Side-chain replacements in a minibinder against an Actinoplanes MarR-type protein

The target was the HTH marR-type domain-containing protein from Actinoplanes.

Target sequence: MYREYLAALVLFHQSAAQAVGLGPTDYQALNLLELRGPQTPGALATGLGLTTGATTRLVDRLVSAGYVERTMNTSDRRKITVAAVATPPALTGLLAGVRASIGAYVSGLDRNQQAVLQGYWQAATTGYADAVADLAARRH

Starting binder sequence: LEELKRRIAERKARLDDLEREMRRLGAAPSFFEVHGTLKRQNRNLAERAAVADPNSFFLQEPYAAVGRNLDAVQELEADFAAEVRRRAQ

Modelled complex:
Amino acid sequence: MYREYLAALVLFHQSAAQAVGLGPTDYQALNLLELRGPQTPGALATGLGLTTGATTRLVDRLVSAGYVERTMNTSDRRKITVAAVATPPALTGLLAGVRASIGAYVSGLDRNQQAVLQGYWQAATTGYADAVADLAARRH
Amino acid sequence: LEELKRRIAERKARLDDLEREMRRLGAAPSFFEVHGTLKRQNRNLAERAAVADPNSFFLQEPYAAVGRNLDAVQELEADFAAEVRRRAQ
Repeated sequence: MYREYLAALVLFHQSAAQAVGLGPTDYQALNLLELRGPQTPGALATGLGLTTGATTRLVDRLVSAGYVERTMNTSDRRKITVAAVATPPALTGLLAGVRASIGAYVSGLDRNQQAVLQGYWQAATTGYADAVADLAARRH
Repeated sequence: LEELKRRIAERKARLDDLEREMRRLGAAPSFFEVHGTLKRQNRNLAERAAVADPNSFFLQEPYAAVGRNLDAVQELEADFAAEVRRRAQ
């Protein structure tokens, strides 16, 4: 059950990235920028487990595609942030479809049941993010 | 969902008002660059909200994104007001 869920999740996002013409890492970068908001290139590199150079090339691709922009922070003019400014239209439809069926199930749960699900999501997000960071540290 | 759409529309109005003041007072190019990015982010949020399921559990994420946009708009407004004050001295 649980590992089948993880496989379905990973395979969907891999297929969605391909359908909208993004590499897997480019797709994840756009997703993180949408979820977390603007980030410095250093913070983005850390979140993706990438080198600074790989992150620069990735951001250049997303800027060229029109999905991401670099902006100067007005309170610190030397600080550059990277922000998501557009979503591929096909991706919006794909996500809405998957979220409709999952959302219907979750909305049918009571508040205590929804809180349990949110607790799992937080624990899993932290666990996977920490593991990715540890793997990235071992390579460097 | 209707509350989310209302907040997005409010942000657009504030950005439009700020743009008019920035043009009237001759803001530096960096203010227009940041403003342009915030405007495009808010437009993207509006496009996503237009197709959202009103009963979706997942509406919490768009609320967070709108909140971050509000904070950034307030920061840009404050930075521009400070710049205007410096010019008046």

All structures and binding effects described here were predicted by computation, and none was measured in a laboratory.

1. Q41I and N44R, in helix 2 of the starting binder, were evaluated together, and the prediction for binding was strongly unfavorable. Binder N44 had rested on target V85 and A86 and hydrogen-bonded to T87, while binder Q41 only grazed the target. The variant could not be placed reliably, so its contacts offered no explanation. The starting binder remained the template, meaning the best design so far.

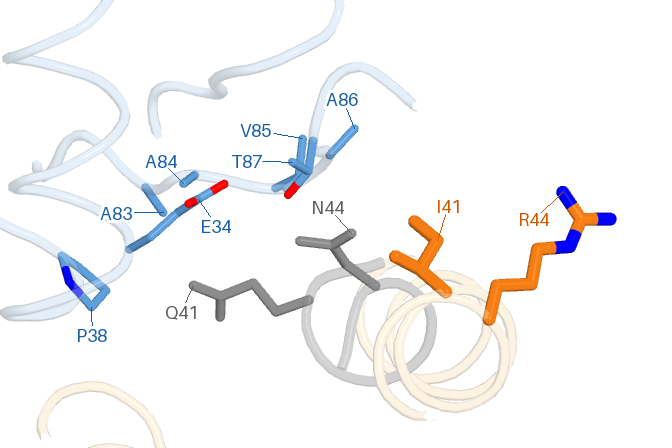
Q41I and N44R on the template's pose near target V85, A86 and T87, with old side chains gray, new ones orange and target residues blue. The close-ups each come from a single predicted structure, whose polar contacts are dashed; the text follows the consensus of the predictions, so the two can differ.

2. On this prediction, R40L and N44I in helix 2, with Q60N in helix 3, made binding much weaker. Again no dependable pose emerged. Hydrocarbon side chains could supply neither binder R40's salt bridge to target E69 nor binder N44's hydrogen bond to target T87, a plausible reason for the decline.

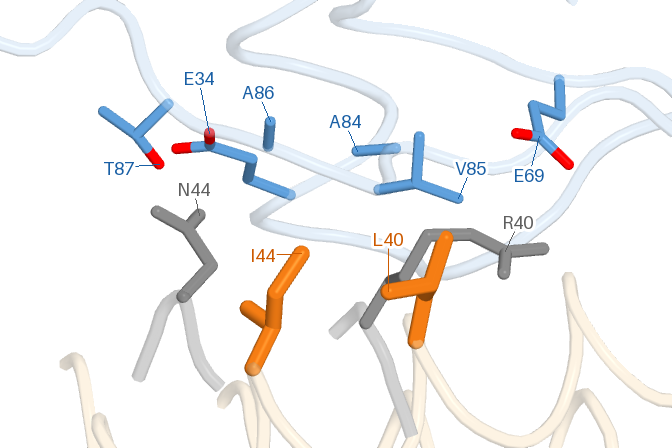
N44I and R40L near target E69, V85, A86 and T87.

3. Once F31L, T37S and N44H were introduced into helix 2, the design became a tighter predicted binder. Binder H44 hydrogen-bonded to target E34 and T87 and lay along A84 to T87, suggesting that a polar ring suited this stretch. Binder S37 kept the hydrogen bond to target E69 and added one to T71, while binder L31 settled against target T74. The replacements were not tested separately, and all entered the template.

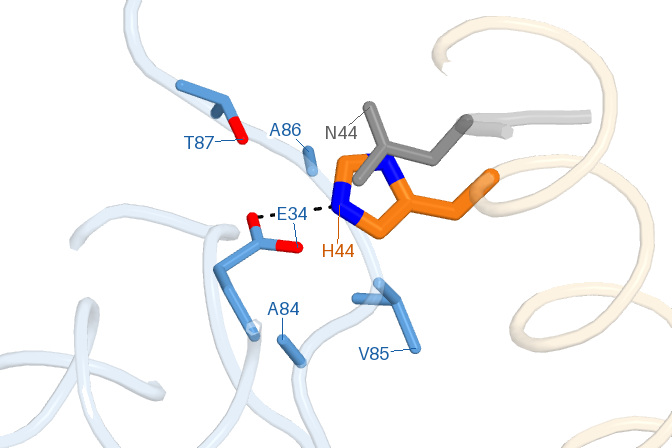
N44H with target E34 and A84 to T87.

4. P62D and F80L, in helix 3, amounted to a predicted upgrade to binding. Neither position had engaged the target steadily. In a shifted pose, binder D62 formed a salt bridge with target R99, and binder L80 met target T74 through packing and a backbone hydrogen bond. Either the charge pairing or the smaller side chain may have helped, and both replacements were carried forward.

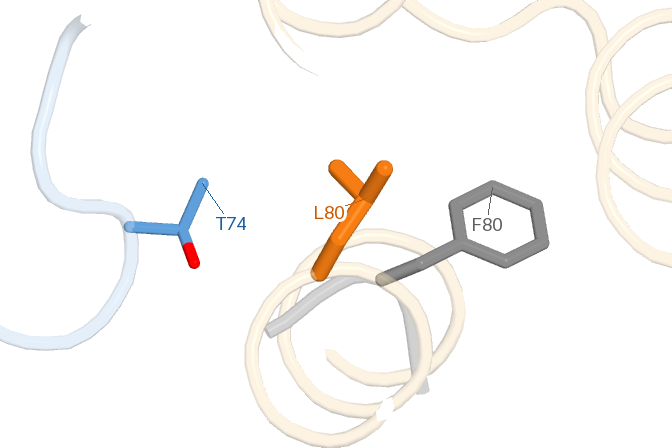
F80L beside target T74, with the old binder laid onto the new pose.

5. The binder was changed by S37Y in helix 2 and F57L in the loop before helix 3, and predicted binding was impaired. Binder Y37 touched target E69 but lacked serine's hydrogen bond to it. Binder F57 had nestled against target V106, Q114, L117, Q118 and W121, and leucine no longer reached L117. Either loss could have mattered.

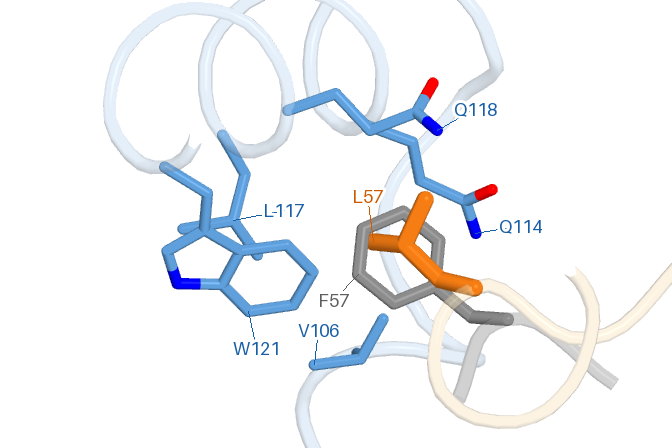
F57L with target V106, Q114, L117, Q118 and W121.

6. F57M in the loop and D79S in helix 3 were evaluated, and the computed call was unfavorable. Binder M57 retained target L117 but lost V106, while position 79 stayed marginal. The pose shifted, and binder F58 left target R99. A flexible chain may have been a poor substitute for the flat ring.

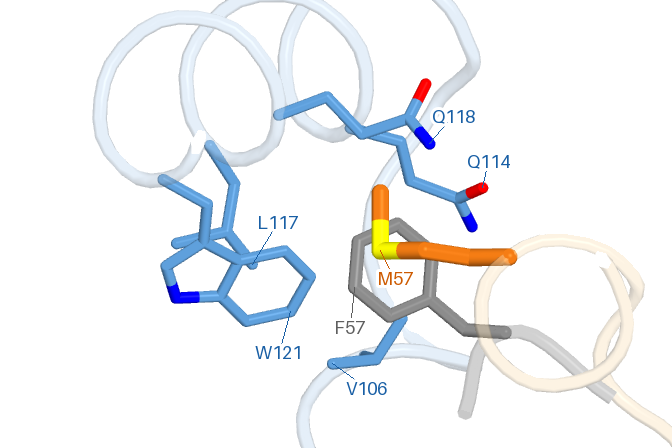
F57M with target V106, Q114, L117, Q118 and W121.

7. As modelled, F57I in the loop and E83D in helix 3 made binding weaker. Binder I57 missed target L117, and the shorter binder D83 gave up contact with target T74. Designs 5 to 7 together suggested a preference for an aromatic ring at position 57, although each carried a second replacement.

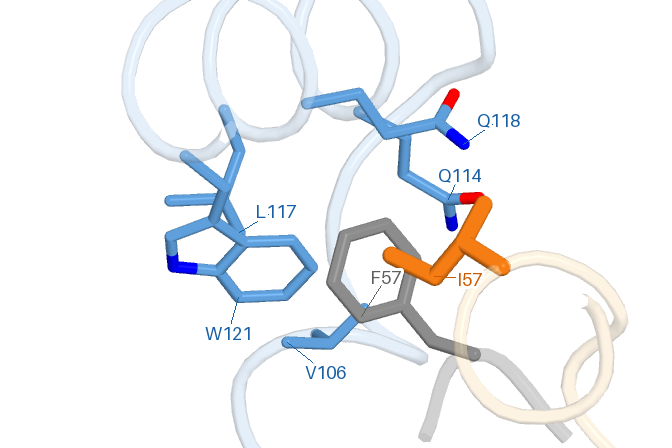
F57I with target V106, Q114, L117, Q118 and W121.

8. With V34A in helix 2 and R68K and L80F in helix 3, the design became a much weaker predicted binder. The pose moved, and binder A34 lost valine's packing against target M72 and T74. Binder K68 hydrogen-bonded to the backbone of target R36 instead of L35, and binder F80 disengaged from target T74. Poorer coverage of that target loop probably contributed.

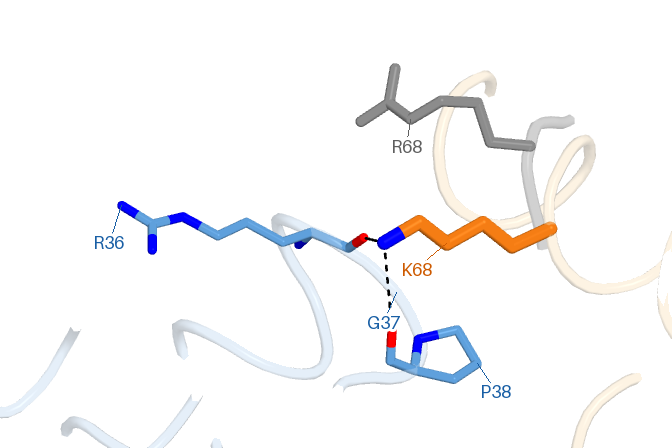
R68K near target R36, G37 and P38, with the old binder laid onto the new pose.

9. R40Q in helix 2 and L80D in helix 3 represented a large downgrade to predicted binding. Binder Q40 still leaned on target V85 but, being uncharged, could not keep the salt bridge to E69. Binder D80 lost its hold on target T74. A new salt bridge between binder R48 and target E34 evidently did not compensate.

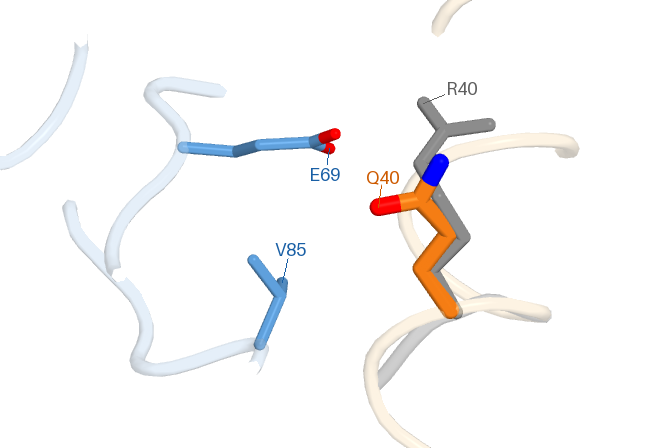
R40Q with target E69 and V85.

10. The binder received V34K and R48E in helix 2 and R86K in helix 3, and what followed was a predicted impairment. Binder R48 had hydrogen-bonded to the backbone of target E34, whereas glutamate brought a like charge near that residue, probably causing repulsion. Binder K34 traded target M72 and T74 for T71. Binder position 86 had no steady contact in either form.

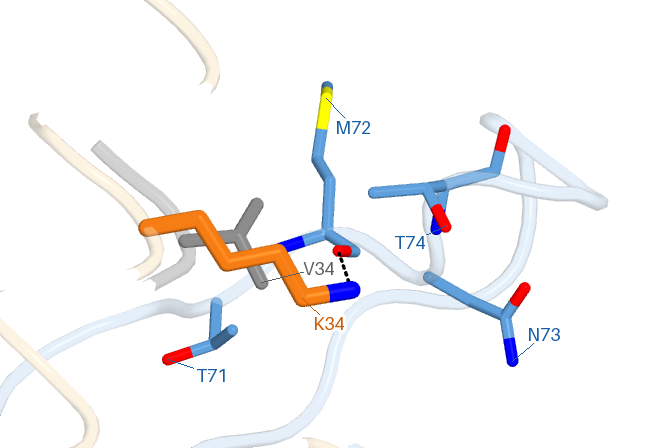
V34K with target T71 to T74.

11. E61W and L80Y, in helix 3, were evaluated, and the predicted effect was strongly unfavorable. Binder W61 lay against target W121, where glutamate had touched target L35. Binder Y80, like phenylalanine before it, failed to engage target T74, and binder F58 lost target G103 and V106. The added bulk may have disturbed the fit at either site.

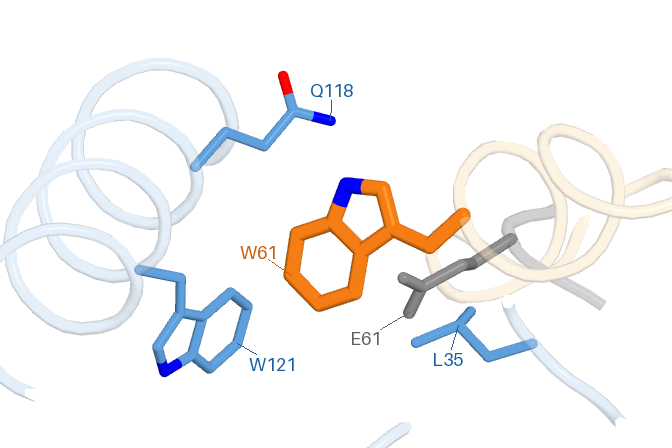
E61W with target L35, Q118 and W121.

12. On this prediction, R48G in helix 2, with F58T and E83K in helix 3, made binding much weaker. Glycine abandoned target E34 and may also have destabilized the helix. Binder T58 kept target R99 and I102 but not G103, V106 or W121, which phenylalanine had also covered. Binder K83 stayed on target T74 and gained a hydrogen bond to its backbone, making it a less likely cause.

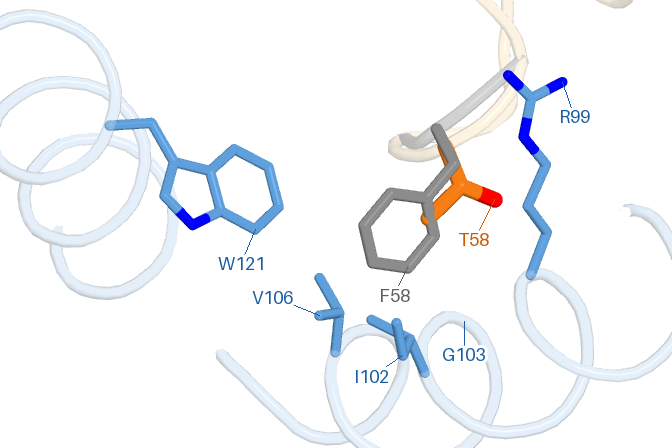
F58T with target R99, I102, G103, V106 and W121.

13. Once S30F in helix 2 and L80N in helix 3 were introduced, predicted binding was neither appreciably tighter nor weaker. Binder F30 covered target M72 and R77, where serine had only brushed M72. Binder N80 remained against target T74 without the backbone hydrogen bond. Gains and losses may have cancelled, and design 4 remained the template.

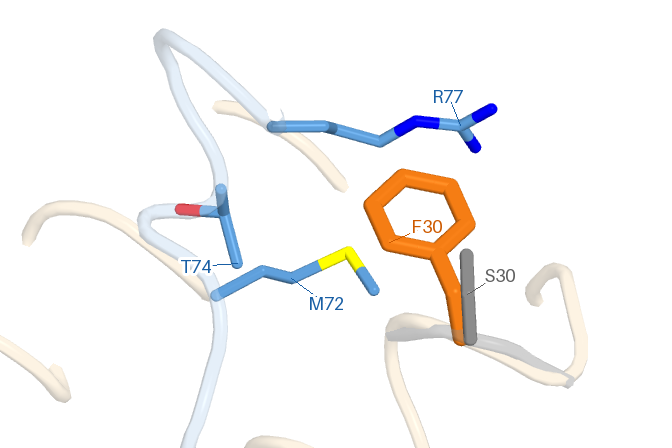
S30F with target M72, T74 and R77.

14. A52F and F57Y, both in the loop, counted as an upgrade to predicted binding. Binder Y57 kept a ring against target V106, Q114 and W121, exchanged L117 for G103, and hydrogen-bonded to Q118. Binder position 52 made no steady contact before or after, so tyrosine was the likelier contributor, although it was not tested alone. Both replacements entered the template.

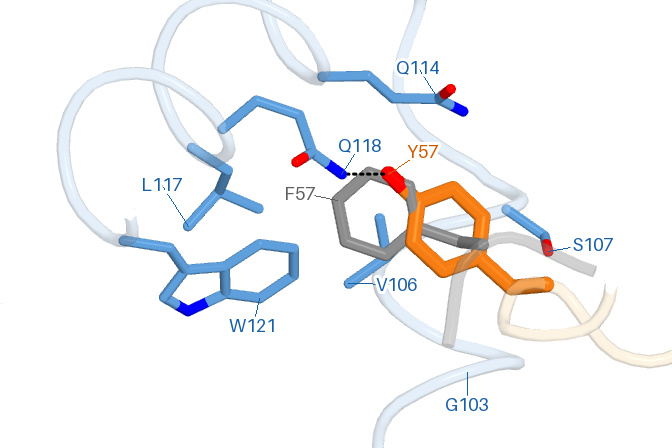
F57Y with target G103, V106, Q114, Q118 and W121.

15. The binder was changed by R7E in helix 1 and D71N in helix 3, with essentially no net effect on predicted binding. Neither position steadily touched the target before or after, which probably explained why the altered charges were tolerated. The template was left unchanged.

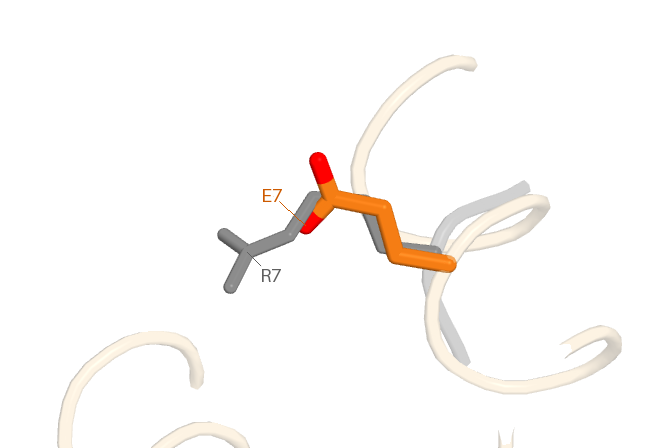
R7E, with no target residue near enough to be drawn.

16. R48L in helix 2 was evaluated with F58Y and L80I in helix 3, and the computed call was strongly unfavorable. Binder L48 lost arginine's hydrogen bond and packing with target E34. Binder Y58 kept target R99 and G103 but left I102, and binder I80 only skimmed target T74. Any of these losses could have contributed.

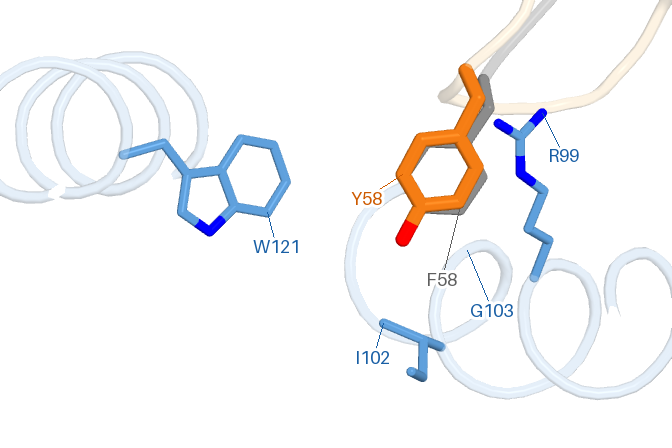
F58Y with target R99, I102, G103 and W121.

Design 14 was the best overall and was predicted to bind far better than the starting binder, with a confidently modelled interface. It carried F31L, T37S, N44H, A52F, F57Y, P62D and F80L.

Final binder sequence: LEELKRRIAERKARLDDLEREMRRLGAAPSLFEVHGSLKRQNRHLAERAAVFDPNSYFLQEDYAAVGRNLDAVQELEADLAAEVRRRAQ

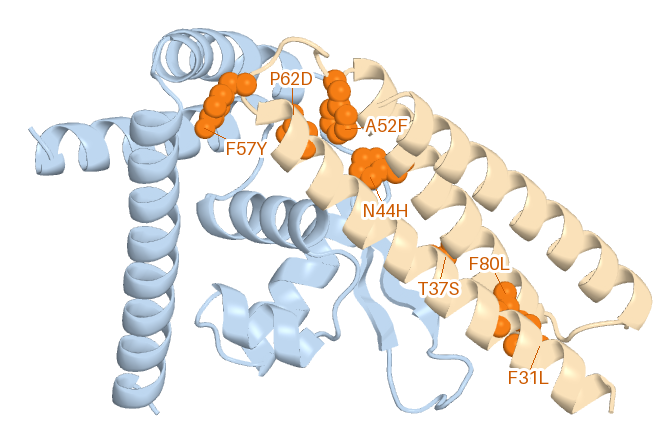
The final complex, with the target pale blue, the binder pale orange and side chains that differ from the start as orange spheres.

Because replacements always came in groups, preferences at single positions were inferred. Along binder helix 2, the predictions favored valine at 34 against target M72 and T74, and a small hydroxyl side chain at 37 and arginine at 40 for target E69. They also favored histidine at 44 along target A84 to T87, and arginine at 48 beside target E34. In the loop and helix 3, they favored an aromatic residue at 57, preferably tyrosine, against target V106, Q118 and W121, along with phenylalanine at 58 on target I102, aspartate at 62 opposite target R99, and leucine at 80 on target T74.

Designs fared worse in the predictions when they removed the arginine at binder position 40 or 48, put arginine or isoleucine at 44, lost the ring at 57, or replaced V34 or F58. The same held when position 80 of the template was changed to an aromatic residue, aspartate or isoleucine, none of which kept a steady hold on target T74.